# Nanobody design against a Fodinicola feengrottensis oxidoreductase

The target was a nitroreductase family deazaflavin-dependent oxidoreductase, possibly a single domain of it: MTSARTTARSRVDPFKGAPLVLVHHVGAKSGKERIAPLAYDIDGDNVIIIASKGGTPENPAWFHNLVANPDTKIELGPDVIEVTAEPLTEGEERARLYQQMADKMPNFHEYQKNTDRLIPVVVLHRK

The starting nanobody binder was: QVQLVESGGGLVQAGGSLRLSCAASGFTDGILADWWYRQAPGKEREWVAAISLEQFFTWYADSVKGRFTISRDNAKNTVYLQMNSLKPEDTAVYYCNVLALVGPTTVRDYWGQGTQVTVSA

Backbone model:
Amino acid sequence: MTSARTTARSRVDPFKGAPLVLVHHVGAKSGKERIAPLAYDIDGDNVIIIASKGGTPENPAWFHNLVANPDTKIELGPDVIEVTAEPLTEGEERARLYQQMADKMPNFHEYQKNTDRLIPVVVLHRK
Amino acid sequence: QVQLVESGGGLVQAGGSLRLSCAASGFTDGILADWWYRQAPGKEREWVAAISLEQFFTWYADSVKGRFTISRDNAKNTVYLQMNSLKPEDTAVYYCNVLALVGPTTVRDYWGQGTQVTVSA
């Protein structure tokens, strides 16, 4: 049996199993568009992602790319959604959203313990 | 040409263990995540476990939590499903599913052909 040639949208389901969003981001230097498959949470109408690389000391490349080019699109389940990325690097709202996500996905508590940097939260606002 | 080759299925008595493997080759643009699904006769295919390469997360269906473990050997480009404390209800064809890049902004999922797991009472 050959592999099925279906898009990621047919199998990415935020309500069943591994809740991954596909975040498009454009390389700040290269100009190349990339996709990052990220764990996510929901806050109102917004999609929440956390700029961690398993607790390593540096922000991921996709975070820097979203700061440079915040208007992008995401694939959430079958939907392609235009968004504007708002990075939160400090403050009460960052802390609230980080805690909310870490309560659901405890690995994020551990990631914060493993680094001295305050791990950013990115709010993806639907257009 | 991409390939997913599953192995490790078989017949085992309840309470036993099996380790499934899914070896991936030909994925030159990269693999983003790996899943195991299963399908019992007369039932819809259901999700079992997942592993994400970007953030190193693992997820499990409630029915297998604490009994099954997904893991990955990046050097061999192979994903595993360690299945312990097997029950007759775990009887199914198990499928490897890979989310991979096929271009800079295009993703596609690929399915293995499946490996049969049969758990006798």

Residues are numbered sequentially along each chain, not by an antibody scheme. All structures and binding outcomes here were computed, and none was measured.

At the site, the binder's CDR2 met the target's strand residues Pro37 to Ala39 and the helix carrying Asn107, Phe108 and Tyr111. CDR3 lay against the target's Leu22, Glu33 and N-terminal segment. Each mutant was made from the baseline, the best design up to that point, and compared with it.

## 1. Position 56

With tyrosine in place of Phe56 in CDR2, predicted binding was essentially unchanged. Phenylalanine had only grazed the target's Asn107 and Tyr111. Tyrosine rested against target Lys53 and hydrogen-bonded through its backbone to Tyr111, but this brought no clear advantage and the baseline stayed.

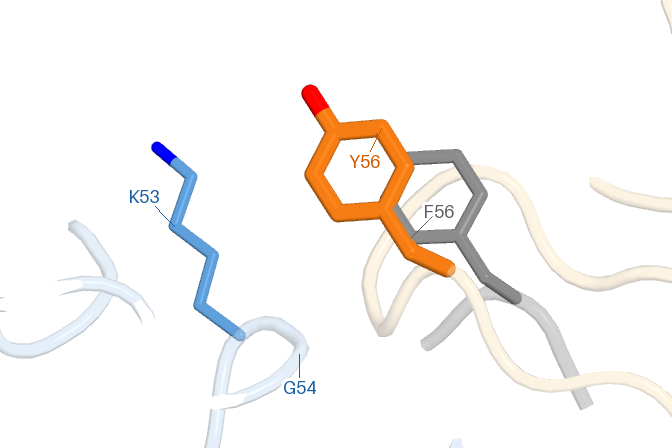
Tyrosine (orange) in place of the binder's Phe56 (gray), with target Lys53 and Gly54 (blue). Here and below, any dashes link polar atoms that lie close in one sampled model; the discussion ignores those that don't recur across predictions.

## 2. Position 99

Arginine in place of Leu99 in CDR3 was predicted to bind far worse. Leucine had packed against the target's Leu22, whereas the mutant could not be placed reliably. A long, charged side chain probably suited this hydrophobic contact poorly, and leucine was retained.

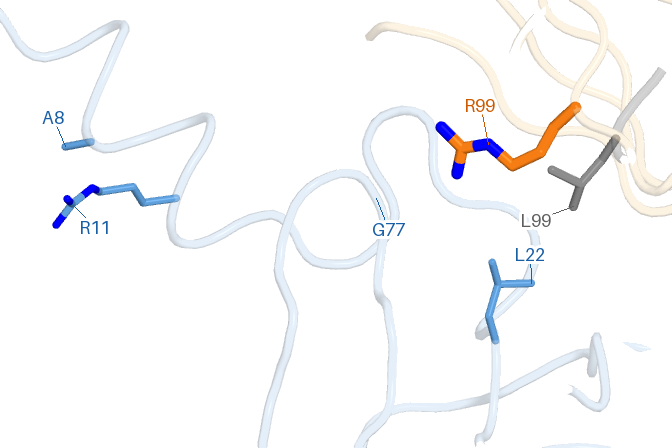
Arginine in place of the binder's Leu99, with target Ala8, Arg11, Leu22 and Gly77.

## 3. Positions 105, 106 and 108

This CDR3 mutant had glutamine in place of Thr105 and tyrosine in place of both Thr106 and Arg108. It underperformed in silico and was dropped. Thr105 had lain against target Glu33, Thr106 had no consistent partner, and Arg108 had brushed target Ala4 and Thr6. The new binding geometry was uncertain, leaving the cause unresolved.

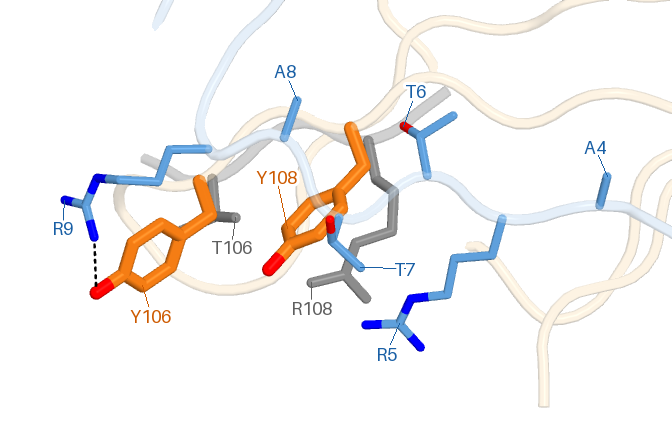
Tyrosines in place of the binder's Thr106 and Arg108, with target Ala4 through Arg9.

## 4. Position 109

Glutamine in place of Asp109 in CDR3 left predicted binding about level. Aspartate had packed against target Thr6, while the neutral amide only skimmed Thr6, Thr7, Arg11 and Val12. The binder's Arg108 gained a hydrogen bond to Thr6, but its Glu54 lost target Pro37 and its Gln55 lost a backbone bond to target Tyr111. These shifts may have cancelled out, and the change was not kept.

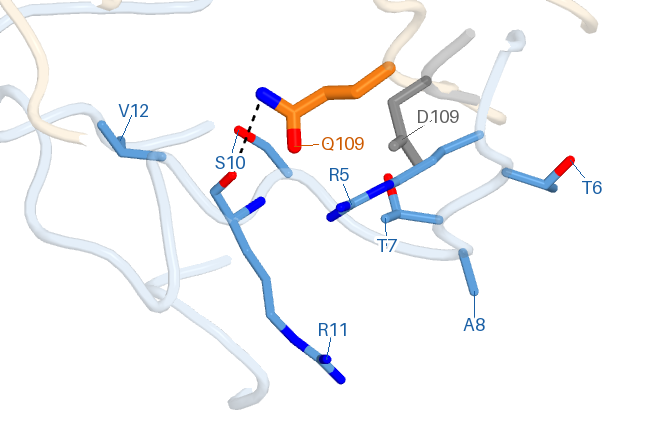
Glutamine in place of the binder's Asp109, with target residues including Thr6, Thr7, Arg11 and Val12.

## 5. Position 108

Histidine in place of Arg108 made little difference to the modelled interface. Arginine's marginal contacts with target Ala4 and Thr6 disappeared, suggesting they had contributed little. The binder's Glu54 and Leu99 reached target Leu38 and Val12, respectively, but the baseline stood.

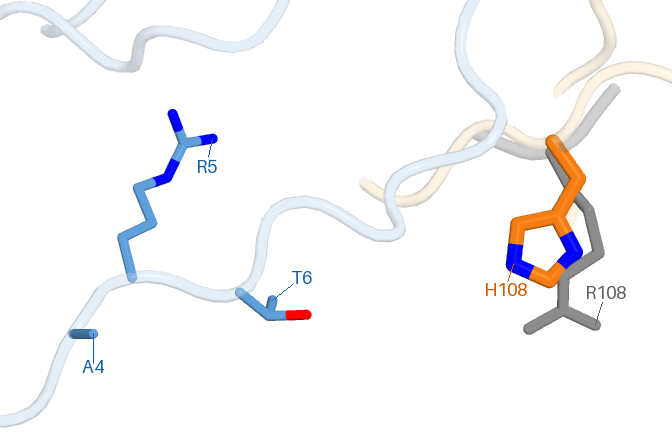
Histidine in place of the binder's Arg108, with target Ala4, Arg5 and Thr6.

## 6. Positions 98, 99 and 108

With methionine in place of Val98, aspartate in place of Leu99 and leucine in place of Arg108, the modelled interface deteriorated sharply. No dependable pose emerged, and the mutant was discarded. Of these CDR3 residues, only Leu99 had made a firm contact, with target Leu22. Introducing charge there was a plausible cause, as in mutant 2, though the other changes may have contributed.

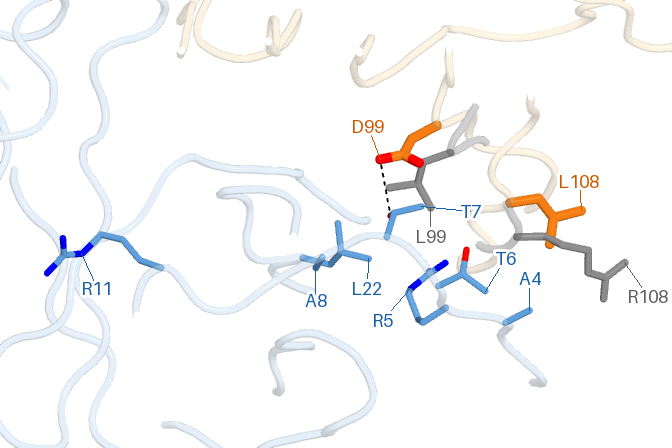
Aspartate and leucine in place of the binder's Leu99 and Arg108, with target residues including Ala4, Thr6 and Leu22.

## 7. Positions 55, 59 and 104

Methionine in place of Gln55, phenylalanine in place of Trp59 and phenylalanine in place of Pro104 were together predicted to destabilize the complex greatly. Gln55 had packed on target Leu38 and hydrogen-bonded to the backbone of Ala39 and Ile50, bonds that methionine's side chain could not reproduce. Trp59 had covered target Pro19, Leu20 and Ala39, while Pro104 had grazed target Glu33 to Ile35. The mutant's placement was too uncertain to apportion the loss, and all three changes were dropped.

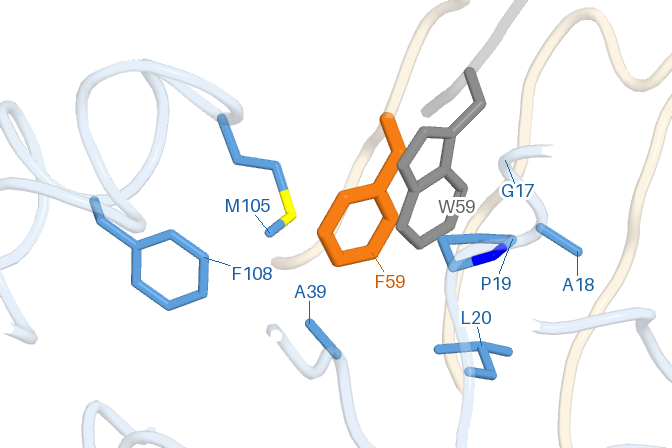
Phenylalanine in place of the binder's Trp59, with target residues including Pro19, Leu20 and Ala39.

## 8. Position 56

Tryptophan in place of Phe56 performed much like the baseline in silico and was not adopted. The larger ring only brushed target Tyr111, and the binder's Glu54 picked up target Leu38. Extra aromatic surface apparently found little to cover.

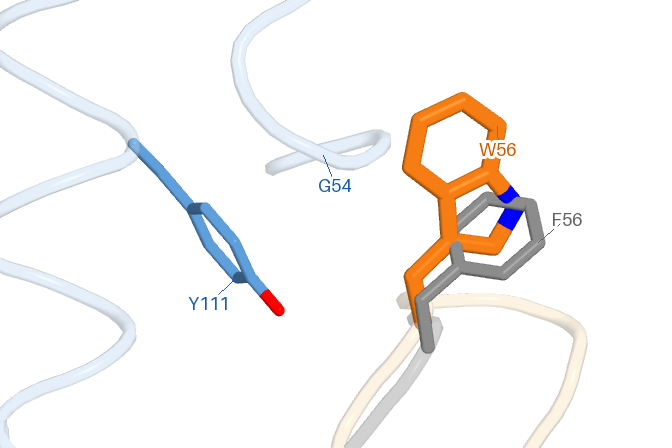
Tryptophan in place of the binder's Phe56, with target Gly54 and Tyr111.

## 9. Positions 52, 55 and 57

Predicted binding was reduced with glutamine in place of Ser52, proline in place of Gln55 and tyrosine in place of Phe57. In CDR2, Ser52 had lightly touched target Leu20 and Pro37, while Phe57 had packed on target Ala39, Met105, Asn107, Phe108 and Tyr111. Proline removed Gln55's hydrogen-bonding amide, a possible cause, but the change was not isolated and the new pose was unreliable. The baseline stayed.

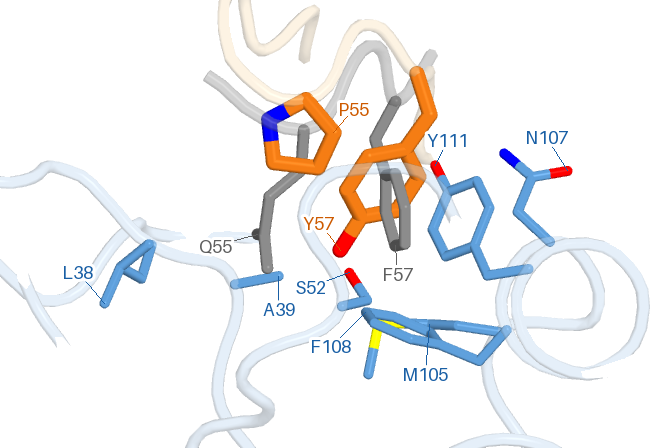
Proline and tyrosine in place of the binder's Gln55 and Phe57, with target residues including Leu38, Ala39, Phe108 and Tyr111.

## 10. Positions 54, 105 and 108

A mutant with phenylalanine in place of Glu54, lysine in place of Thr105 and tyrosine in place of Arg108 was predicted to bind worse. Phenylalanine kept target Pro37 and added Ala36, but lost glutamate's hydrogen bond to Trp62. Lysine still lay on target Glu33, and tyrosine packed against target Arg5. The binder also gained contacts with target Lys16 and Ile35, so contacts did not readily explain the decline. Nothing was carried forward.

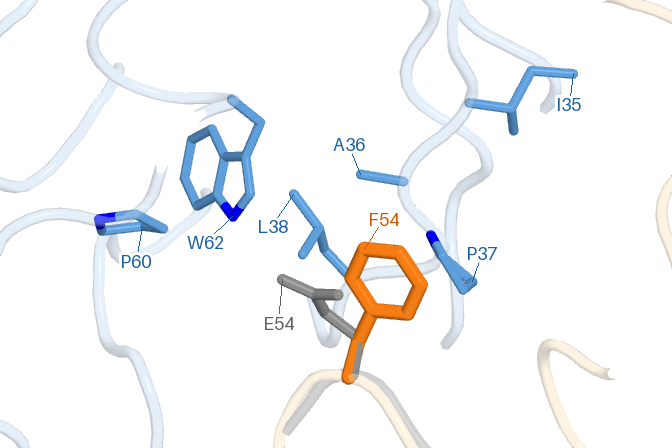
Phenylalanine in place of the binder's Glu54, with target residues including Ala36, Pro37 and Trp62.

## 11. Positions 52, 105 and 107

With leucine in place of Ser52, valine in place of Thr105 and proline in place of Val107, the modelled interface improved. Leucine packed on target Leu20 and Leu38, where serine had offered little, and valine kept the contact with target Glu33. Position 107 exchanged target Ala8 for Leu22, Ile35 and Glu75, while the binder's framework Trp47 gained target Lys16. Fuller coverage of the hydrophobic strand surface probably helped, although no single change could be credited. This mutant became the baseline.

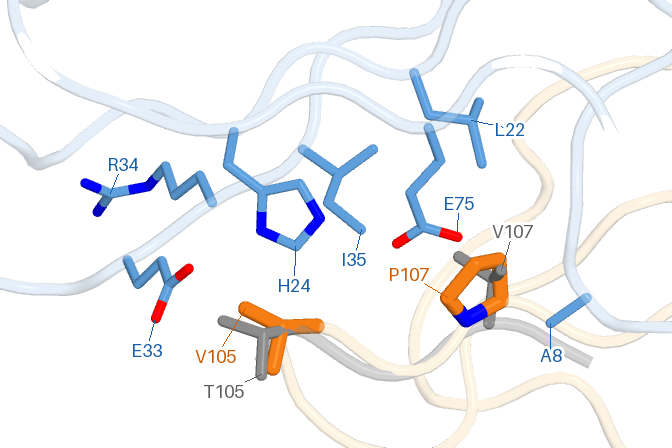
Valine and proline in place of the binder's Thr105 and Val107, with target residues including Leu22, Glu33, Ile35 and Glu75.

## 12. Position 57

Arginine in place of Phe57 left predicted binding roughly unchanged. It preserved the contacts with target Met105, Asn107 and Phe108, losing only Tyr111. Its aliphatic stem may have stood in for the ring, but the change was not kept.

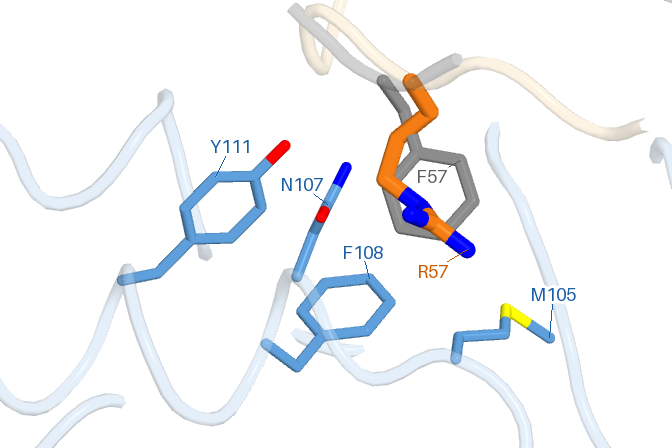
Arginine in place of the binder's Phe57, with target Met105, Asn107, Phe108 and Tyr111.

## 13. Position 56

Leucine in place of Phe56 was predicted to bind about as well as the baseline, which remained. The backbone hydrogen bond to target Tyr111 persisted, joined by another to Asn107. Neither side chain packed firmly, which may explain why they were interchangeable.

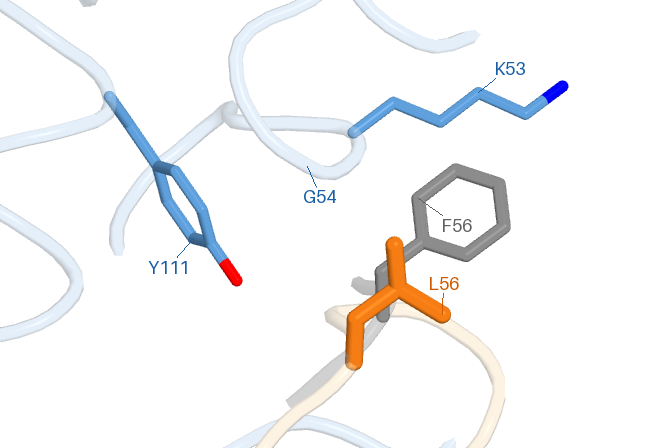
Leucine in place of the binder's Phe56, with target Lys53, Gly54 and Tyr111.

## 14. Position 54

Lysine in place of Glu54 had little effect on predicted binding. Glutamate had packed on target Pro37 and Trp62 and hydrogen-bonded to the latter, whereas lysine found no lasting partner. Those contacts therefore seemed dispensable, although glutamate stayed in the baseline.

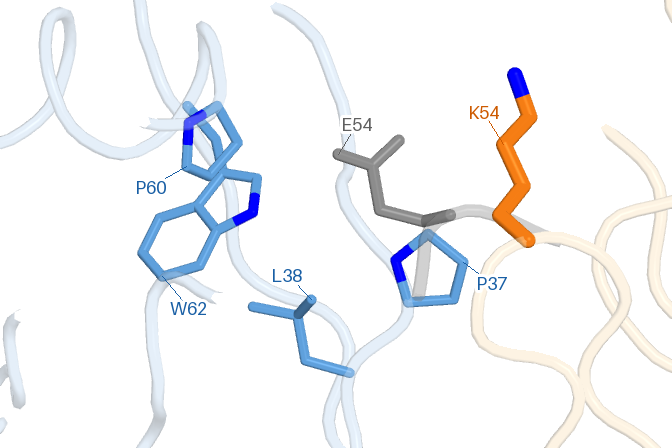
Lysine in place of the binder's Glu54, with target Pro37, Leu38, Pro60 and Trp62.

## 15. Position 56

The mutant with arginine in place of Phe56 outperformed the baseline in silico and replaced it. Arginine kept the backbone hydrogen bond to target Tyr111 and also packed against target Gly54. A long, flexible side chain with a polar tip probably suited this loop better than the aromatic residues or leucine had.

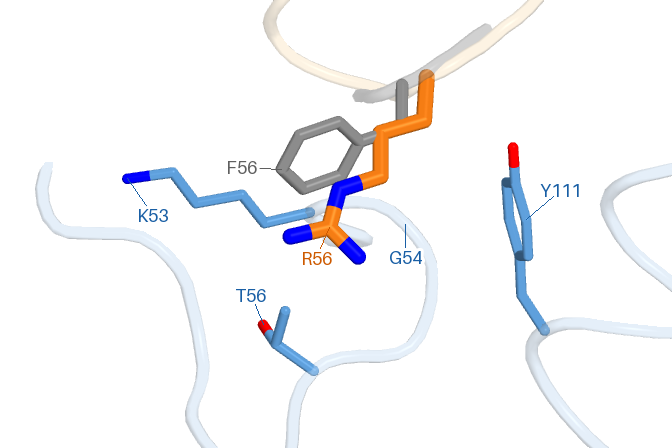
Arginine in place of the binder's Phe56, with target Lys53, Gly54, Thr56 and Tyr111.

## 16. Position 57

Leucine in place of Phe57 was predicted to stabilize the complex substantially, and it entered the baseline. With Arg56 present, phenylalanine had packed on target Met105 and Asn107. Leucine instead engaged Asn107 and Phe108, and the binder's Glu54 gained target Lys53. A compact side chain may have let CDR2 settle better than phenylalanine or arginine did, though the contacts alone did not explain so large a gain.

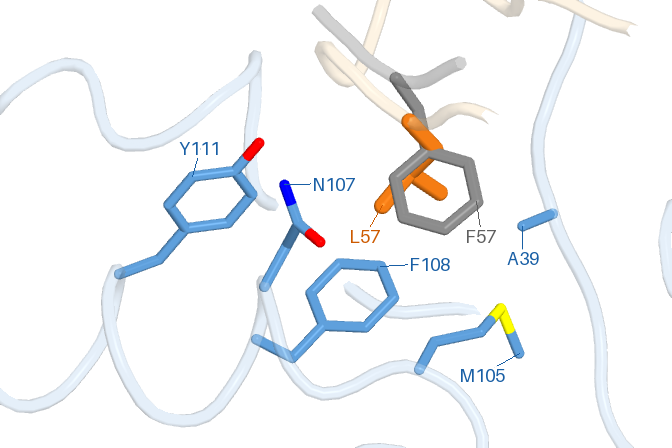
Leucine in place of the binder's Phe57, with target Ala39, Met105, Asn107, Phe108 and Tyr111.

## 17. Position 104

With leucine in place of Pro104 in CDR3, predicted binding was severely reduced, and proline was retained. Proline had only skimmed target Glu33, Arg34 and Ile35, and leucine made no consistent contact. In CDR2, Glu54 lost target Pro37 and Lys53, and Gln55 lost a hydrogen bond to the backbone of target Ser52. These distant losses suggested that proline's rigid ring had shaped CDR3 and helped seat the whole binder.

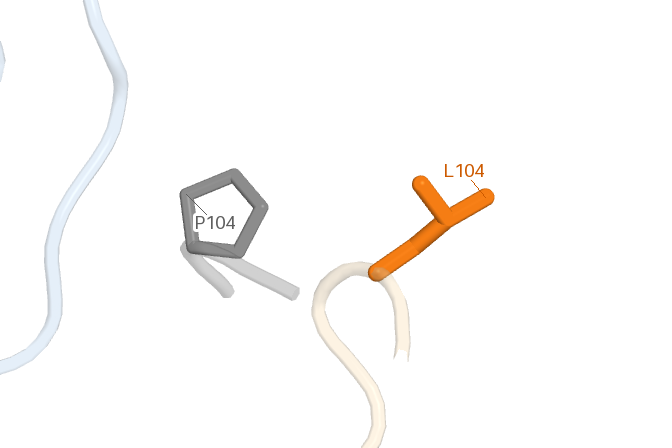
Leucine in place of the binder's Pro104, with the previous binder superimposed on the new pose and no target residue near enough to show.

## The resulting design

The best design overall was mutant 16: QVQLVESGGGLVQAGGSLRLSCAASGFTDGILADWWYRQAPGKEREWVAAILLEQRLTWYADSVKGRFTISRDNAKNTVYLQMNSLKPEDTAVYYCNVLALVGPVTPRDYWGQGTQVTVSA

It carried Leu52, Arg56, Leu57, Val105 and Pro107. It was predicted to bind far better than the starting nanobody, with a confidently modelled interface.

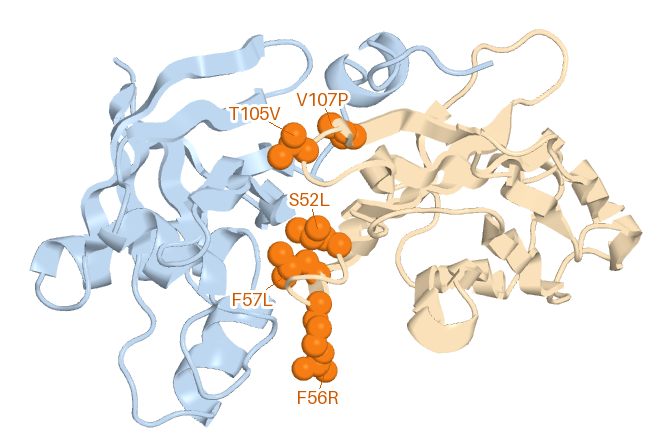
The final complex, with the target pale blue, the binder pale orange and side chains differing from the start as orange spheres.

## What the target wanted from a binder

The predictions favored hydrophobic coverage of the target's strands. The binder's Leu52 covered target Leu20 and Pro37 to Ala39, and its Leu99 met target Leu22. Pro107 and Val105 of the binder both rested on target Ile35, although their benefit was seen only together with Leu52.

In CDR2, the models favored arginine at 56, hydrogen-bonded to the backbone of target Gly54, and compact leucine at 57 against target Asn107 and Phe108. The binder's Gln55 bonded to the backbone of target Ala39, Ile50 and Ser52, and its Trp59 spanned target Ala18, Pro19, Ala39 and Met105. Both looked worth preserving, though neither was changed alone.

The predictions argued against charge at binder position 99 and against replacing Pro104, despite its light contact. Aromatic swaps at 56 offered no gain, and positions 54, 108 and 109 tolerated the single changes tried without benefiting from them.